Scientist: The target is a DUF4174 domain-containing protein from Bernardetia litoralis, possibly just one domain of it: MDKKTDVLAQYQWKNRIVVIFSENKENDIFKKQIQLFLENKEELKERDLVIFQVFKNEGRNPNQKIISNSDIELLQKRFDFHFDTENKNNFAVFLVGKDGGTKLKTENKTLNIENLFGVIDAMPMRQSEIKR

The starting design is an 87-residue minibinder: MLKLVLQAVVSSPEEFKKRFSDYGVTADKDGNVFLNGKKVKLRPSAVGALFFSALLAEKDGKQYRFEVYRVADSYTVFVYEIVEKKQ

Structure prediction before any mutation:
């Protein structure tokens, strides 16, 4: 499989991507992260942000469609993320810019909304989008 | 024009019914949302929840848009009043 078949490739130059890894939907950090995103949903939309959700046995794209197991494995490899039940390292969030580069990472805590917007708004492409 | 009039986290179908049944909007224990007894189609969300329901309800001659996001075993509900803007 080459890079052109990467599940994130279709979003390059169109969207910024958040990839959430969580053990399951009941994880408290995951629930908190989703609530933070919902509370700021219009601001996320303004920044062209879409969200992938990767659970232990299931992944979903921004349209809530199930992604293949090979896509899940590629995402895990891409972000060097492995679920670790013993140490309860069961949550991570990654921000991918429109250029396809990873811009932010959190582990076992929420991605702070102010940090998220601050990093996005400092990007040259975002500053070009804001120019009126 | 949409004017946000309520944002709430609702943790049970009973609470959902108490808050929204006068709009004709209810939920059940399986996570389904209903408008006037008819099940609302689930739609993908680009920005947060695993899925959401969008519907138009009426109460007291006013129109409302509900956006209902299912998060695990609870619902995050946005209620917007639809306000007609005149030029």
């Amino acid at each position: 499989m080459d890079k052109k078949t990467d599940v994130l490739a279709q979003y390059q130059w169109k969207n910024r991507i958040v990839v959430i890894f969580s053990e399951n939907k009941e994880n408290d950090i995951f629930k908190k992260q989703i609530q933070l995103f919902l509370e700021n949903k219009e601001e996320l939309k303004e920044r062209d942000l879409v969200i992938f959700q990767v659970f232990k046995n299931e992944g979903r794209n921004p349209n809530q469609k199930i992604i293949s197991n090979s896509d899940i494995e590629l995402l895990q490899k891409r972000f060097d993320f492995h679920f670790d039940t013993e140490n309860k390292n069961n949550f991570a969030v990654f921000l991918v810019g429109k250029d396809g580069g990873t811009k932010l990472k959190t582990e076992n805590k929420t991605l702070n909304i102010e940090n998220l917007f601050g990093v996005i708004d400092a990007m040259p492409m975002r500053q070009s989008e804001i120019k009126r | 024009m949409l004017k946000l009039v309520l944002q709430a986290v609702v943790s049970s179908p009973e609470e959902f019914k108490k808050r929204f049944s006068d709009y004709g909007v209810t939920a059940d224990k399986d996570g389904n949302v209903f408008l006037n007894g008819k099940k609302v189609k689930l739609r993908p969300s680009a920005v947060g929840a695993l899925f959401f329901s969008a519907l138009l309800a009426e109460k007291d001659g006013k129109q409302y848009r509900f956006e209902v996001y299912r998060v695990a075993d609870s619902y995050t509900v946005f209620v917007y009043e639809i306000v007609e803007k005149k030029q």

How does it sit?

Colleague: All structures and binding effects here are computed, with no experimental measurement behind them. The binder lays two strands against a helical face of the target, with its Tyr69, Val71, Thr76 and Phe78 covering target residues Lys31, Ile34, Gln35, Leu38 and Lys41. Binder Glu67 and Tyr80 also reach that Lys41. Alongside, the binder's stretch from Pro44 to Ala49 meets target Gln53, Asn63 and Gln64.

Scientist: The first candidate puts valine in place of binder Gly48, a loop residue whose backbone hydrogen-bonds to target Gln53. Is the predicted effect on affinity positive, negative or null?

Colleague: Positive, and it becomes the current lead. Val48 rests against target Phe37, Leu38 and Lys41, probably filling a greasy space that glycine leaves empty. Elsewhere, binder Gln7 gains a hydrogen bond to the backbone of target Glu39, and binder Ala46 meets target Val50 and Pro62, while binder Thr76 loses its bond to target Gln35.

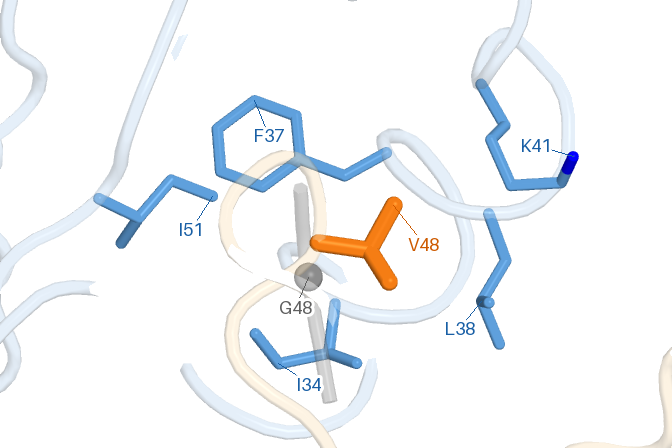
Valine in place of Gly48 near target Phe37, Leu38 and Lys41, with the old side chain gray, the new one orange and target residues blue. Here and below, any dashes link polar atoms that lie close in one sampled model; the discussion ignores those that don't recur across predictions.

Scientist: Binder Glu67 forms a salt bridge with target Lys41 but also lies near the like-charged target Glu42. Does glutamine in its place reduce binding?

Colleague: Yes, predicted binding falls sharply, and no reliable pose emerges. Glutamine has a similar shape without the charge, suggesting that the attraction to Lys41 outweighs any repulsion from Glu42.

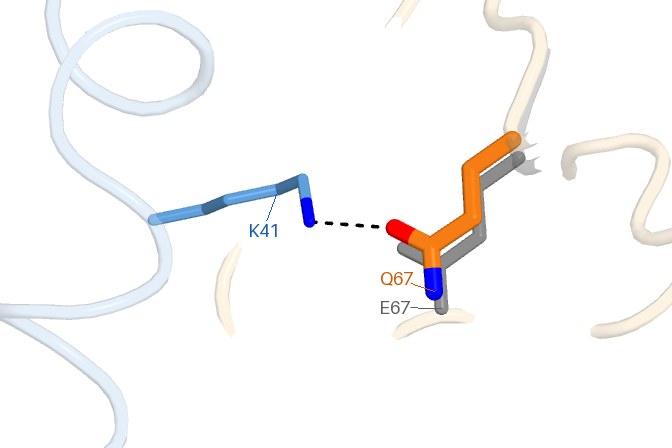
Glutamine in place of Glu67, with target Lys41.

Scientist: Next come valine in place of Pro44, which lies against target Asn63 and Gln64, and methionine in place of Phe52, which has no consistent target contact. Does the binder hold on any differently?

Colleague: It is predicted to hold on much better, and both substitutions join the current lead. Val44 keeps proline's partners, and Met52 still has none. Binder Ala49, Val71 and Ala72 pick up contacts with target Pro62, Ile34 and Lys31 respectively, while binder Ala46 loses its contacts, including a backbone bond to target Ile51. The binder may be settling differently, but neither substitution can take the credit alone.

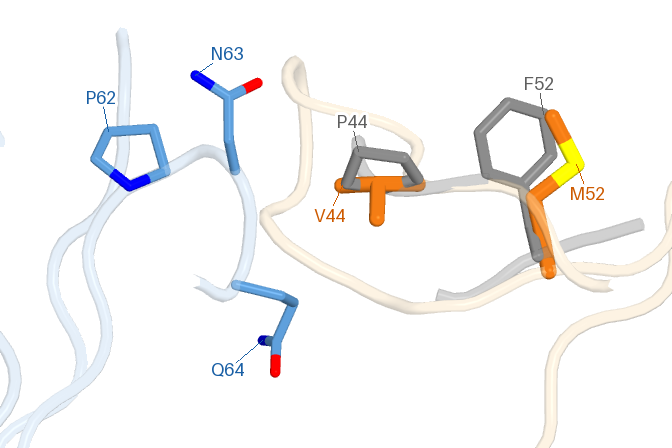
Valine in place of Pro44, from the candidate also carrying Met52, with target Pro62, Asn63 and Gln64.

Scientist: Binder Tyr80, on a strand, hydrogen-bonds to target Lys41. Is leucine in its place likely to hurt the interaction?

Colleague: Yes, it likely hurts a great deal, and the complex can no longer be placed with confidence. Leucine is shorter and has no hydroxyl, so it presumably cannot stand in as the lysine's partner.

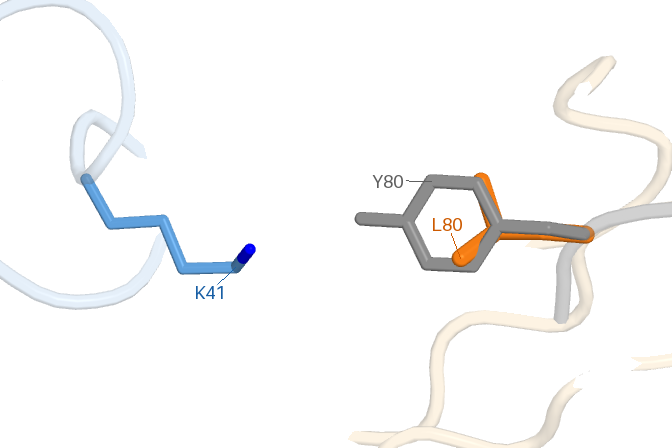
Leucine in place of Tyr80, laid onto the earlier pose beside target Lys41.

Scientist: Now take phenylalanine in place of Tyr69, which covers target Leu38 and Lys41, together with alanine in place of Tyr80, that lysine's hydrogen-bond partner. Where does this land relative to the current lead?

Colleague: Far below it in predicted binding, with no dependable pose. Both hydroxyls are gone. Given the leucine result, losing Tyr80 could be enough, so this says little about Phe69 alone.

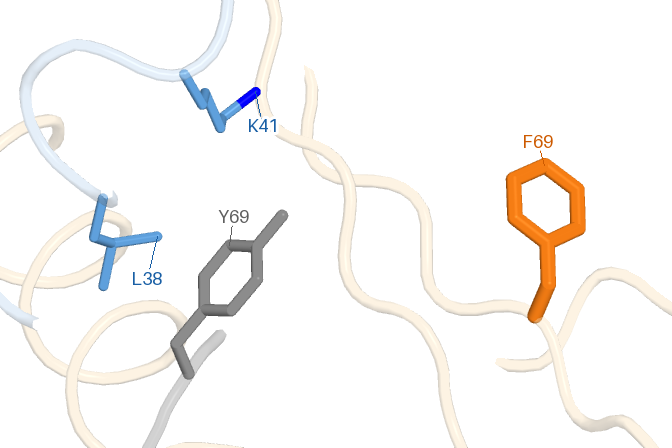
Phenylalanine in place of Tyr69, laid onto the earlier pose beside target Leu38 and Lys41.

Scientist: Binder Ala72 sits in a loop against target Lys31. With aspartate in its place, is the effect on affinity positive, negative or null?

Colleague: Strongly negative in the prediction, and the pose becomes uncertain. An acid beside a lysine looks attractive, so the contacts don't explain this. One possibility is that the loop tolerates a second negative charge poorly next to the binder's own Asp73.

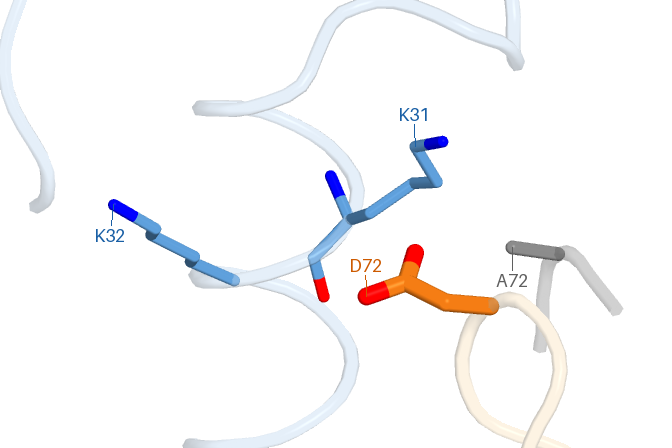
Aspartate in place of Ala72, laid onto the earlier pose near target Lys31 and Lys32.

Scientist: In another binder loop, Val47 touches target Lys41 and Lys45. Does tryptophan in its place reduce binding?

Colleague: Yes, modelled binding is weaker. Trp47 touches only Lys45, so the much larger side chain gains no new partner. The ring may be too bulky to settle here.

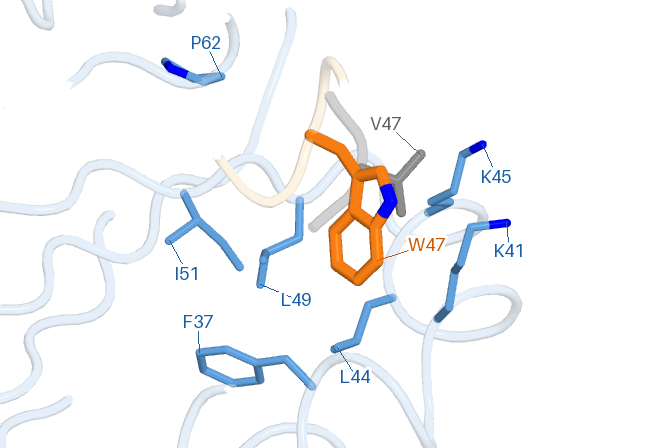
Tryptophan in place of Val47, among target residues including Phe37, Lys41, Leu44 and Lys45.

Scientist: Suppose we swap in aspartate in place of Glu67, the salt-bridge partner of target Lys41, and glutamate in place of Val71, which rests on target Lys31 and Ile34. Does the hold change?

Colleague: The binder is predicted to lose much of its hold, and no convincing arrangement is found. Aspartate keeps the charge but has less reach, while glutamate brings a charge up against the hydrophobic Ile34. Either or both could be responsible.

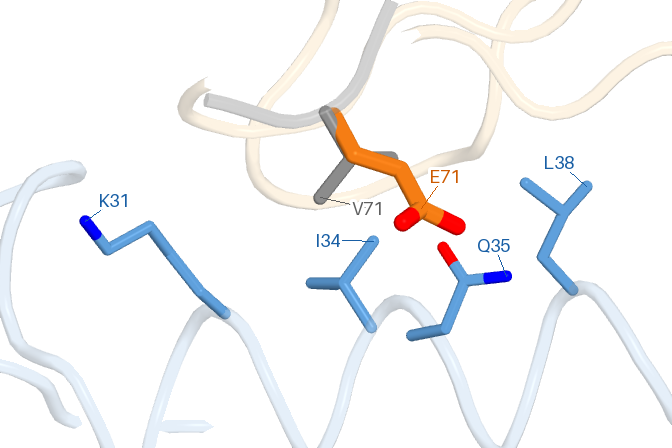
Glutamate in place of Val71, laid onto the earlier pose near target Lys31, Ile34, Gln35 and Leu38.

Scientist: Back to binder Tyr80 and its hydrogen bond with target Lys41. Is histidine in its place likely to hurt?

Colleague: Yes, the expected loss is large, again without a trustworthy pose. Histidine is aromatic and can hydrogen-bond, but its nitrogens probably fall short of where tyrosine holds its hydroxyl.

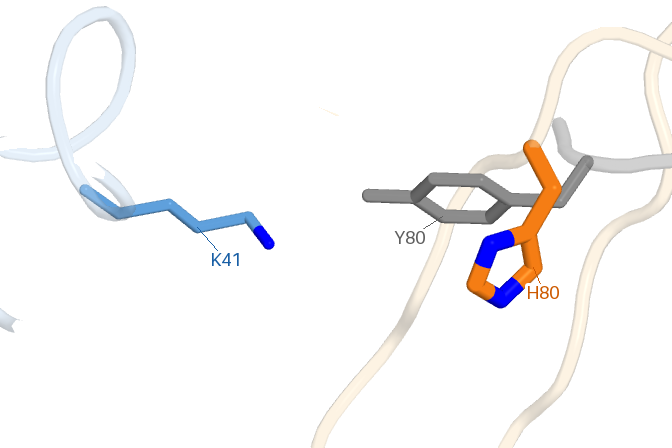
Histidine in place of Tyr80, laid onto the earlier pose beside target Lys41.

Scientist: Binder Val44 lies against target Asn63 and Gln64. Where does glutamine in its place land against the current lead?

Colleague: Far below, by prediction. Gln44 only grazes Asn63 and loses Gln64. Although those neighbors are polar, the spot seems to suit a compact nonpolar side chain, such as valine or proline, better than a long, flexible amide.

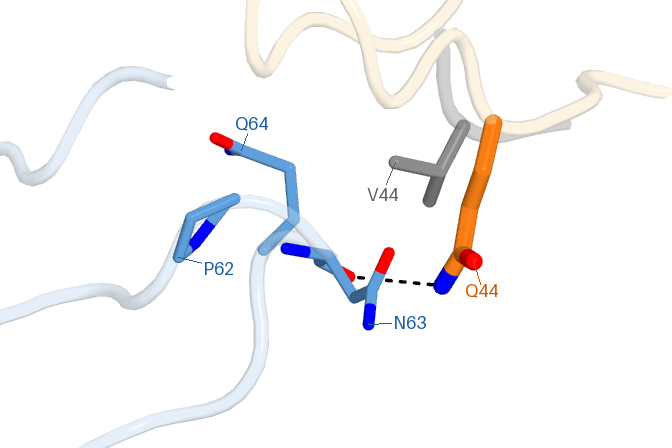
Glutamine in place of Val44, with target Pro62, Asn63 and Gln64.

Scientist: What about serine in place of Val47, the loop residue touching target Lys41 and Lys45? Positive, negative or null?

Colleague: Essentially null for predicted affinity, so the current lead keeps valine. Ser47 retains only Lys45, and binder Ala72 slips off target Lys31. Serine and tryptophan both give up the Lys41 contact, which suggests that tryptophan's penalty comes from its bulk.

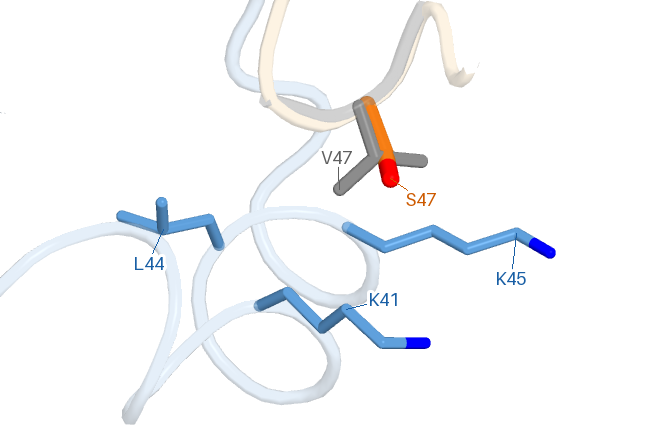
Serine in place of Val47, with target Lys41, Leu44 and Lys45.

Scientist: Gln7, on the binder's first strand, now only brushes target Glu39. Does methionine in its place reduce binding?

Colleague: No, it increases predicted binding, and Met7 is carried into the current lead. It settles against Glu39. Glutamate has a short hydrocarbon stretch before its charged tip, and flexible methionine plausibly makes good use of that surface.

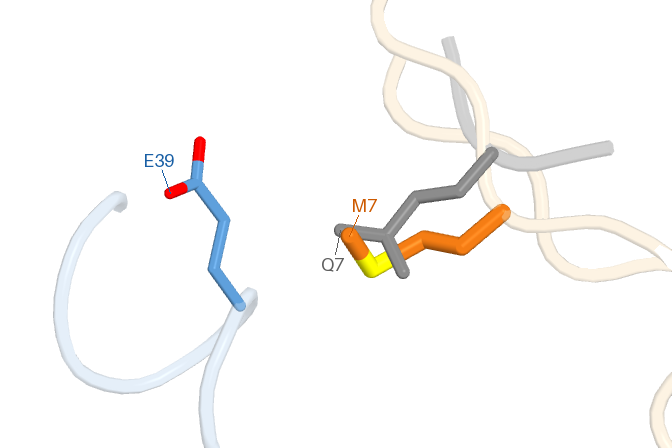
Methionine in place of Gln7, with target Glu39.

Scientist: In this design, binder Val71 rests on target Ile34. If we swap in leucine, does the binder hold on differently?

Colleague: Yes, its computed hold is much weaker. Leu71 touches both Ile34 and Gln35 of the target, but other contacts shift. Binder Val47 trades target Lys41 for Leu44, and binder Ala46 takes over target Pro62 from Ala49 and regains its backbone bond to target Ile51. The longer side chain may nudge the binder out of its preferred seat.

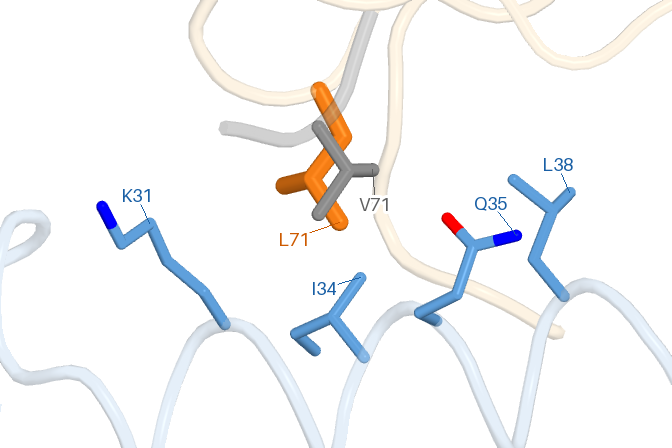
Leucine in place of Val71, with target Lys31, Ile34, Gln35 and Leu38.

Scientist: Binder Tyr80 now hydrogen-bonds to both Lys41 and Glu42 of the target. Is tryptophan in its place likely to hurt?

Colleague: Yes, it likely does. Trp80 leans on Glu42 but makes neither hydrogen bond. A large ring apparently cannot replace a hydroxyl, which can both accept a bond from lysine and donate one to glutamate.

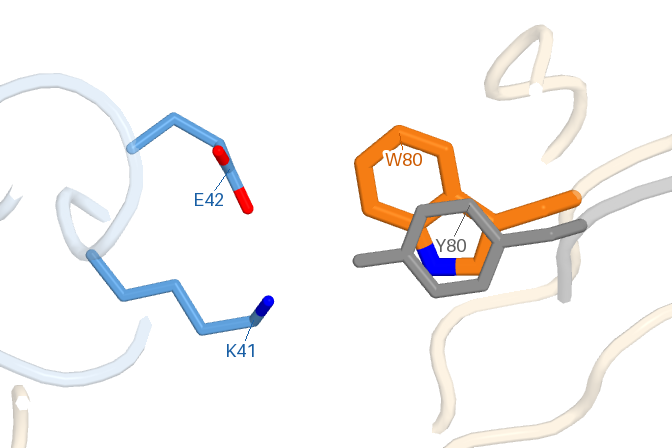
Tryptophan in place of Tyr80, with target Lys41 and Glu42.

Scientist: And where does methionine in place of Tyr80, with those same two bonds at stake, land relative to the current lead?

Colleague: Below it in predicted binding. Met80 finds no lasting contact with the target. Methionine and tryptophan cost less than leucine and histidine do in the earlier design, a difference the contacts don't explain. All four lack tyrosine's far-reaching hydroxyl, the likely common cause.

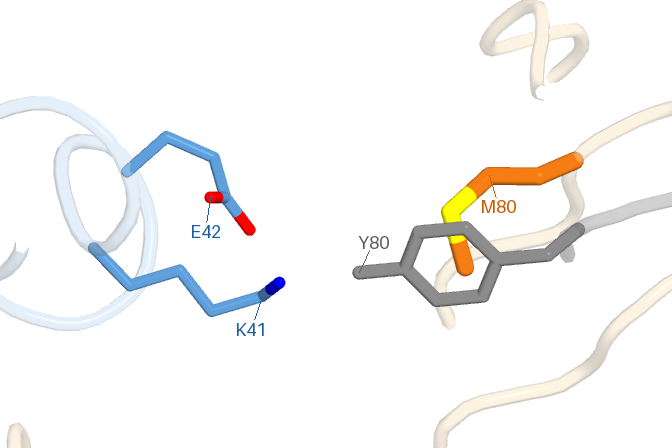
Methionine in place of Tyr80, with target Lys41 and Glu42.

Scientist: Binder Phe51, on a strand, lies against target Gln64. Is the effect of serine in its place positive, negative or null?

Colleague: Negative, and the predicted drop is large. Ser51 makes no steady contact with the target. The ring probably gives Gln64 a broad surface to rest on, and it may also support the binder's own fold.

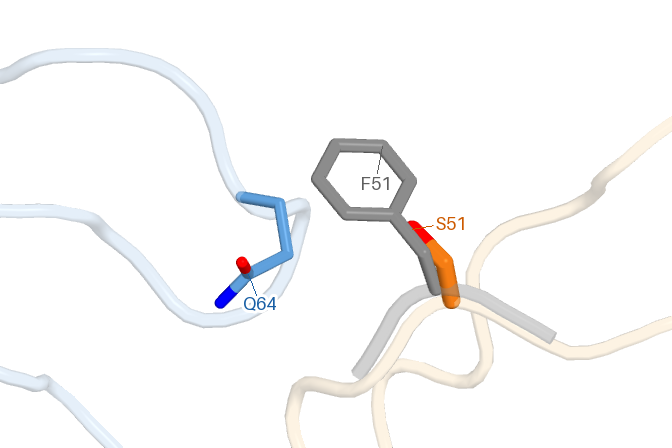
Serine in place of Phe51, with target Gln64.

Scientist: Does arginine in place of Glu67, which pairs with target Lys41, reduce binding?

Colleague: Yes, severely in the prediction, leaving no credible pose. Arginine might in principle pair with target Glu42, but it puts a positive charge beside Lys41. Together with the glutamine result, this points to a need for negative charge here.

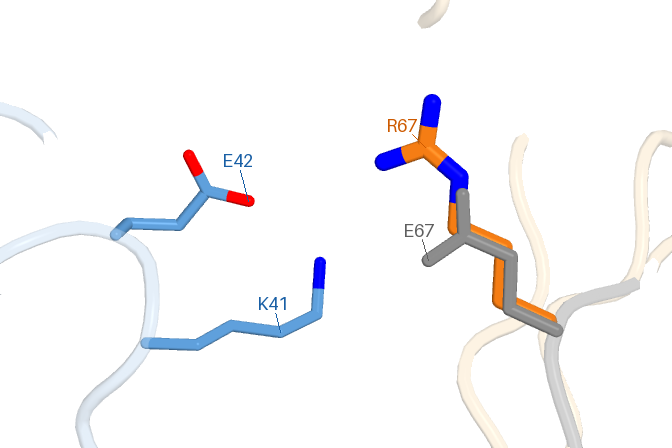
Arginine in place of Glu67, laid onto the earlier pose beside target Lys41 and Glu42.

Scientist: Consider valine in place of Phe66, which has no regular target contact, with glycine in place of Tyr69, which covers target Leu38 and Lys41. Does the hold change?

Colleague: It is predicted to weaken greatly. Neither new residue keeps in touch with the target. Binder Val48 also loses target Lys41, and binder Leu50 loses target Ile34. Removing the tyrosine ring probably opens a gap, but both substitutions could also destabilize their strand, so the blame cannot be divided.

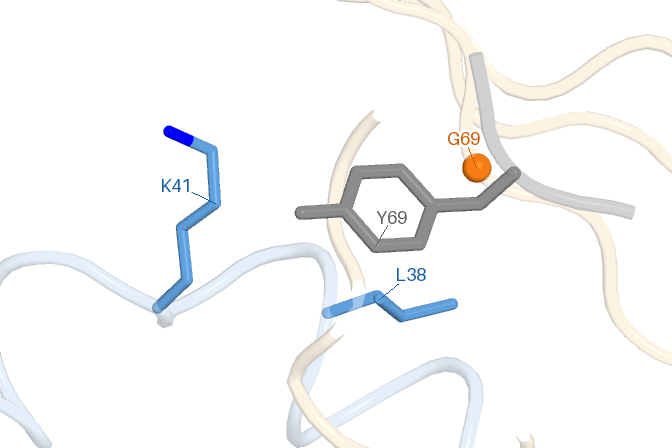
Glycine in place of Tyr69, with target Leu38 and Lys41.

Scientist: Binder Leu50 sits on a strand against target Ile34 and Leu38. Is aspartate in its place likely to hurt?

Colleague: Yes, it is expected to hurt badly. Asp50 makes only glancing contact with target Ile34 and Gln64. It likely gives up hydrophobic packing and brings a charge to a surface that cannot compensate for the water it displaces.

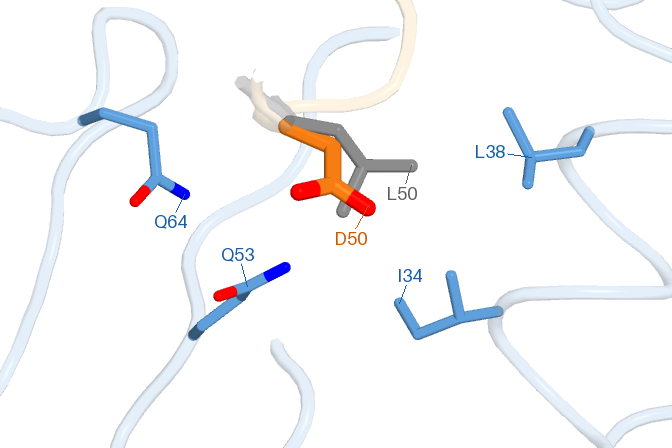
Aspartate in place of Leu50, with target Ile34, Leu38, Gln53 and Gln64.

Scientist: Which design comes out best overall?

Colleague: The one with methionine in place of Gln7, valine in place of both Pro44 and Gly48, and methionine in place of Phe52. Its predicted binding is far better than the starting design's, and its interface is modelled with confidence. Its sequence is: MLKLVLMAVVSSPEEFKKRFSDYGVTADKDGNVFLNGKKVKLRVSAVVALFMSALLAEKDGKQYRFEVYRVADSYTVFVYEIVEKKQ

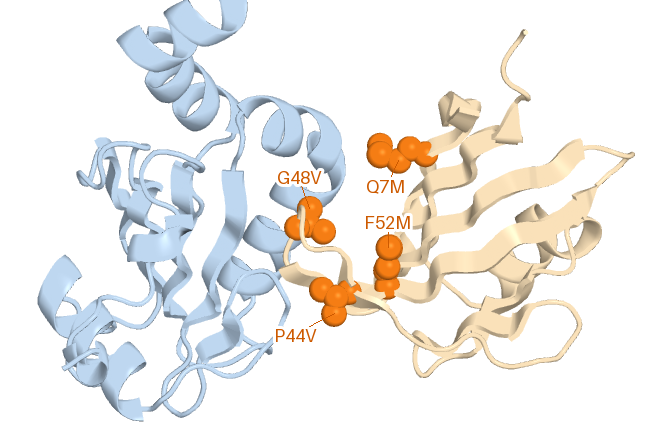
The whole final complex, with the target pale blue, the binder pale orange and side chains that differ from the start as orange spheres.

Scientist: So what does this target want from a binder?

Colleague: The predictions favor surrounding target Lys41, with binder Glu67 supplying a negative charge and binder Tyr80 a hydroxyl that also reaches target Glu42. They favor nonpolar cover over target Ile34, Leu38 and the stem of Lys41, provided by binder Val48, Leu50, Tyr69, Val71 and Phe78, though Phe78 is never varied.

Beside that patch, they favor a compact residue at binder position 44 and a ring at 51 against the target's Asn63 and Gln64 loop, where binder Ala49 adds backbone bonds to target Gln53 and Gln64. Methionine suits binder position 7, against target Glu39, and position 47 accepts valine or serine.

They argue against extra bulk at binder positions 47 and 71, aspartate at 50 or 72, long or small polar replacements at 44 and 51 respectively, and any loss of the charge at 67 or the tyrosine at 80.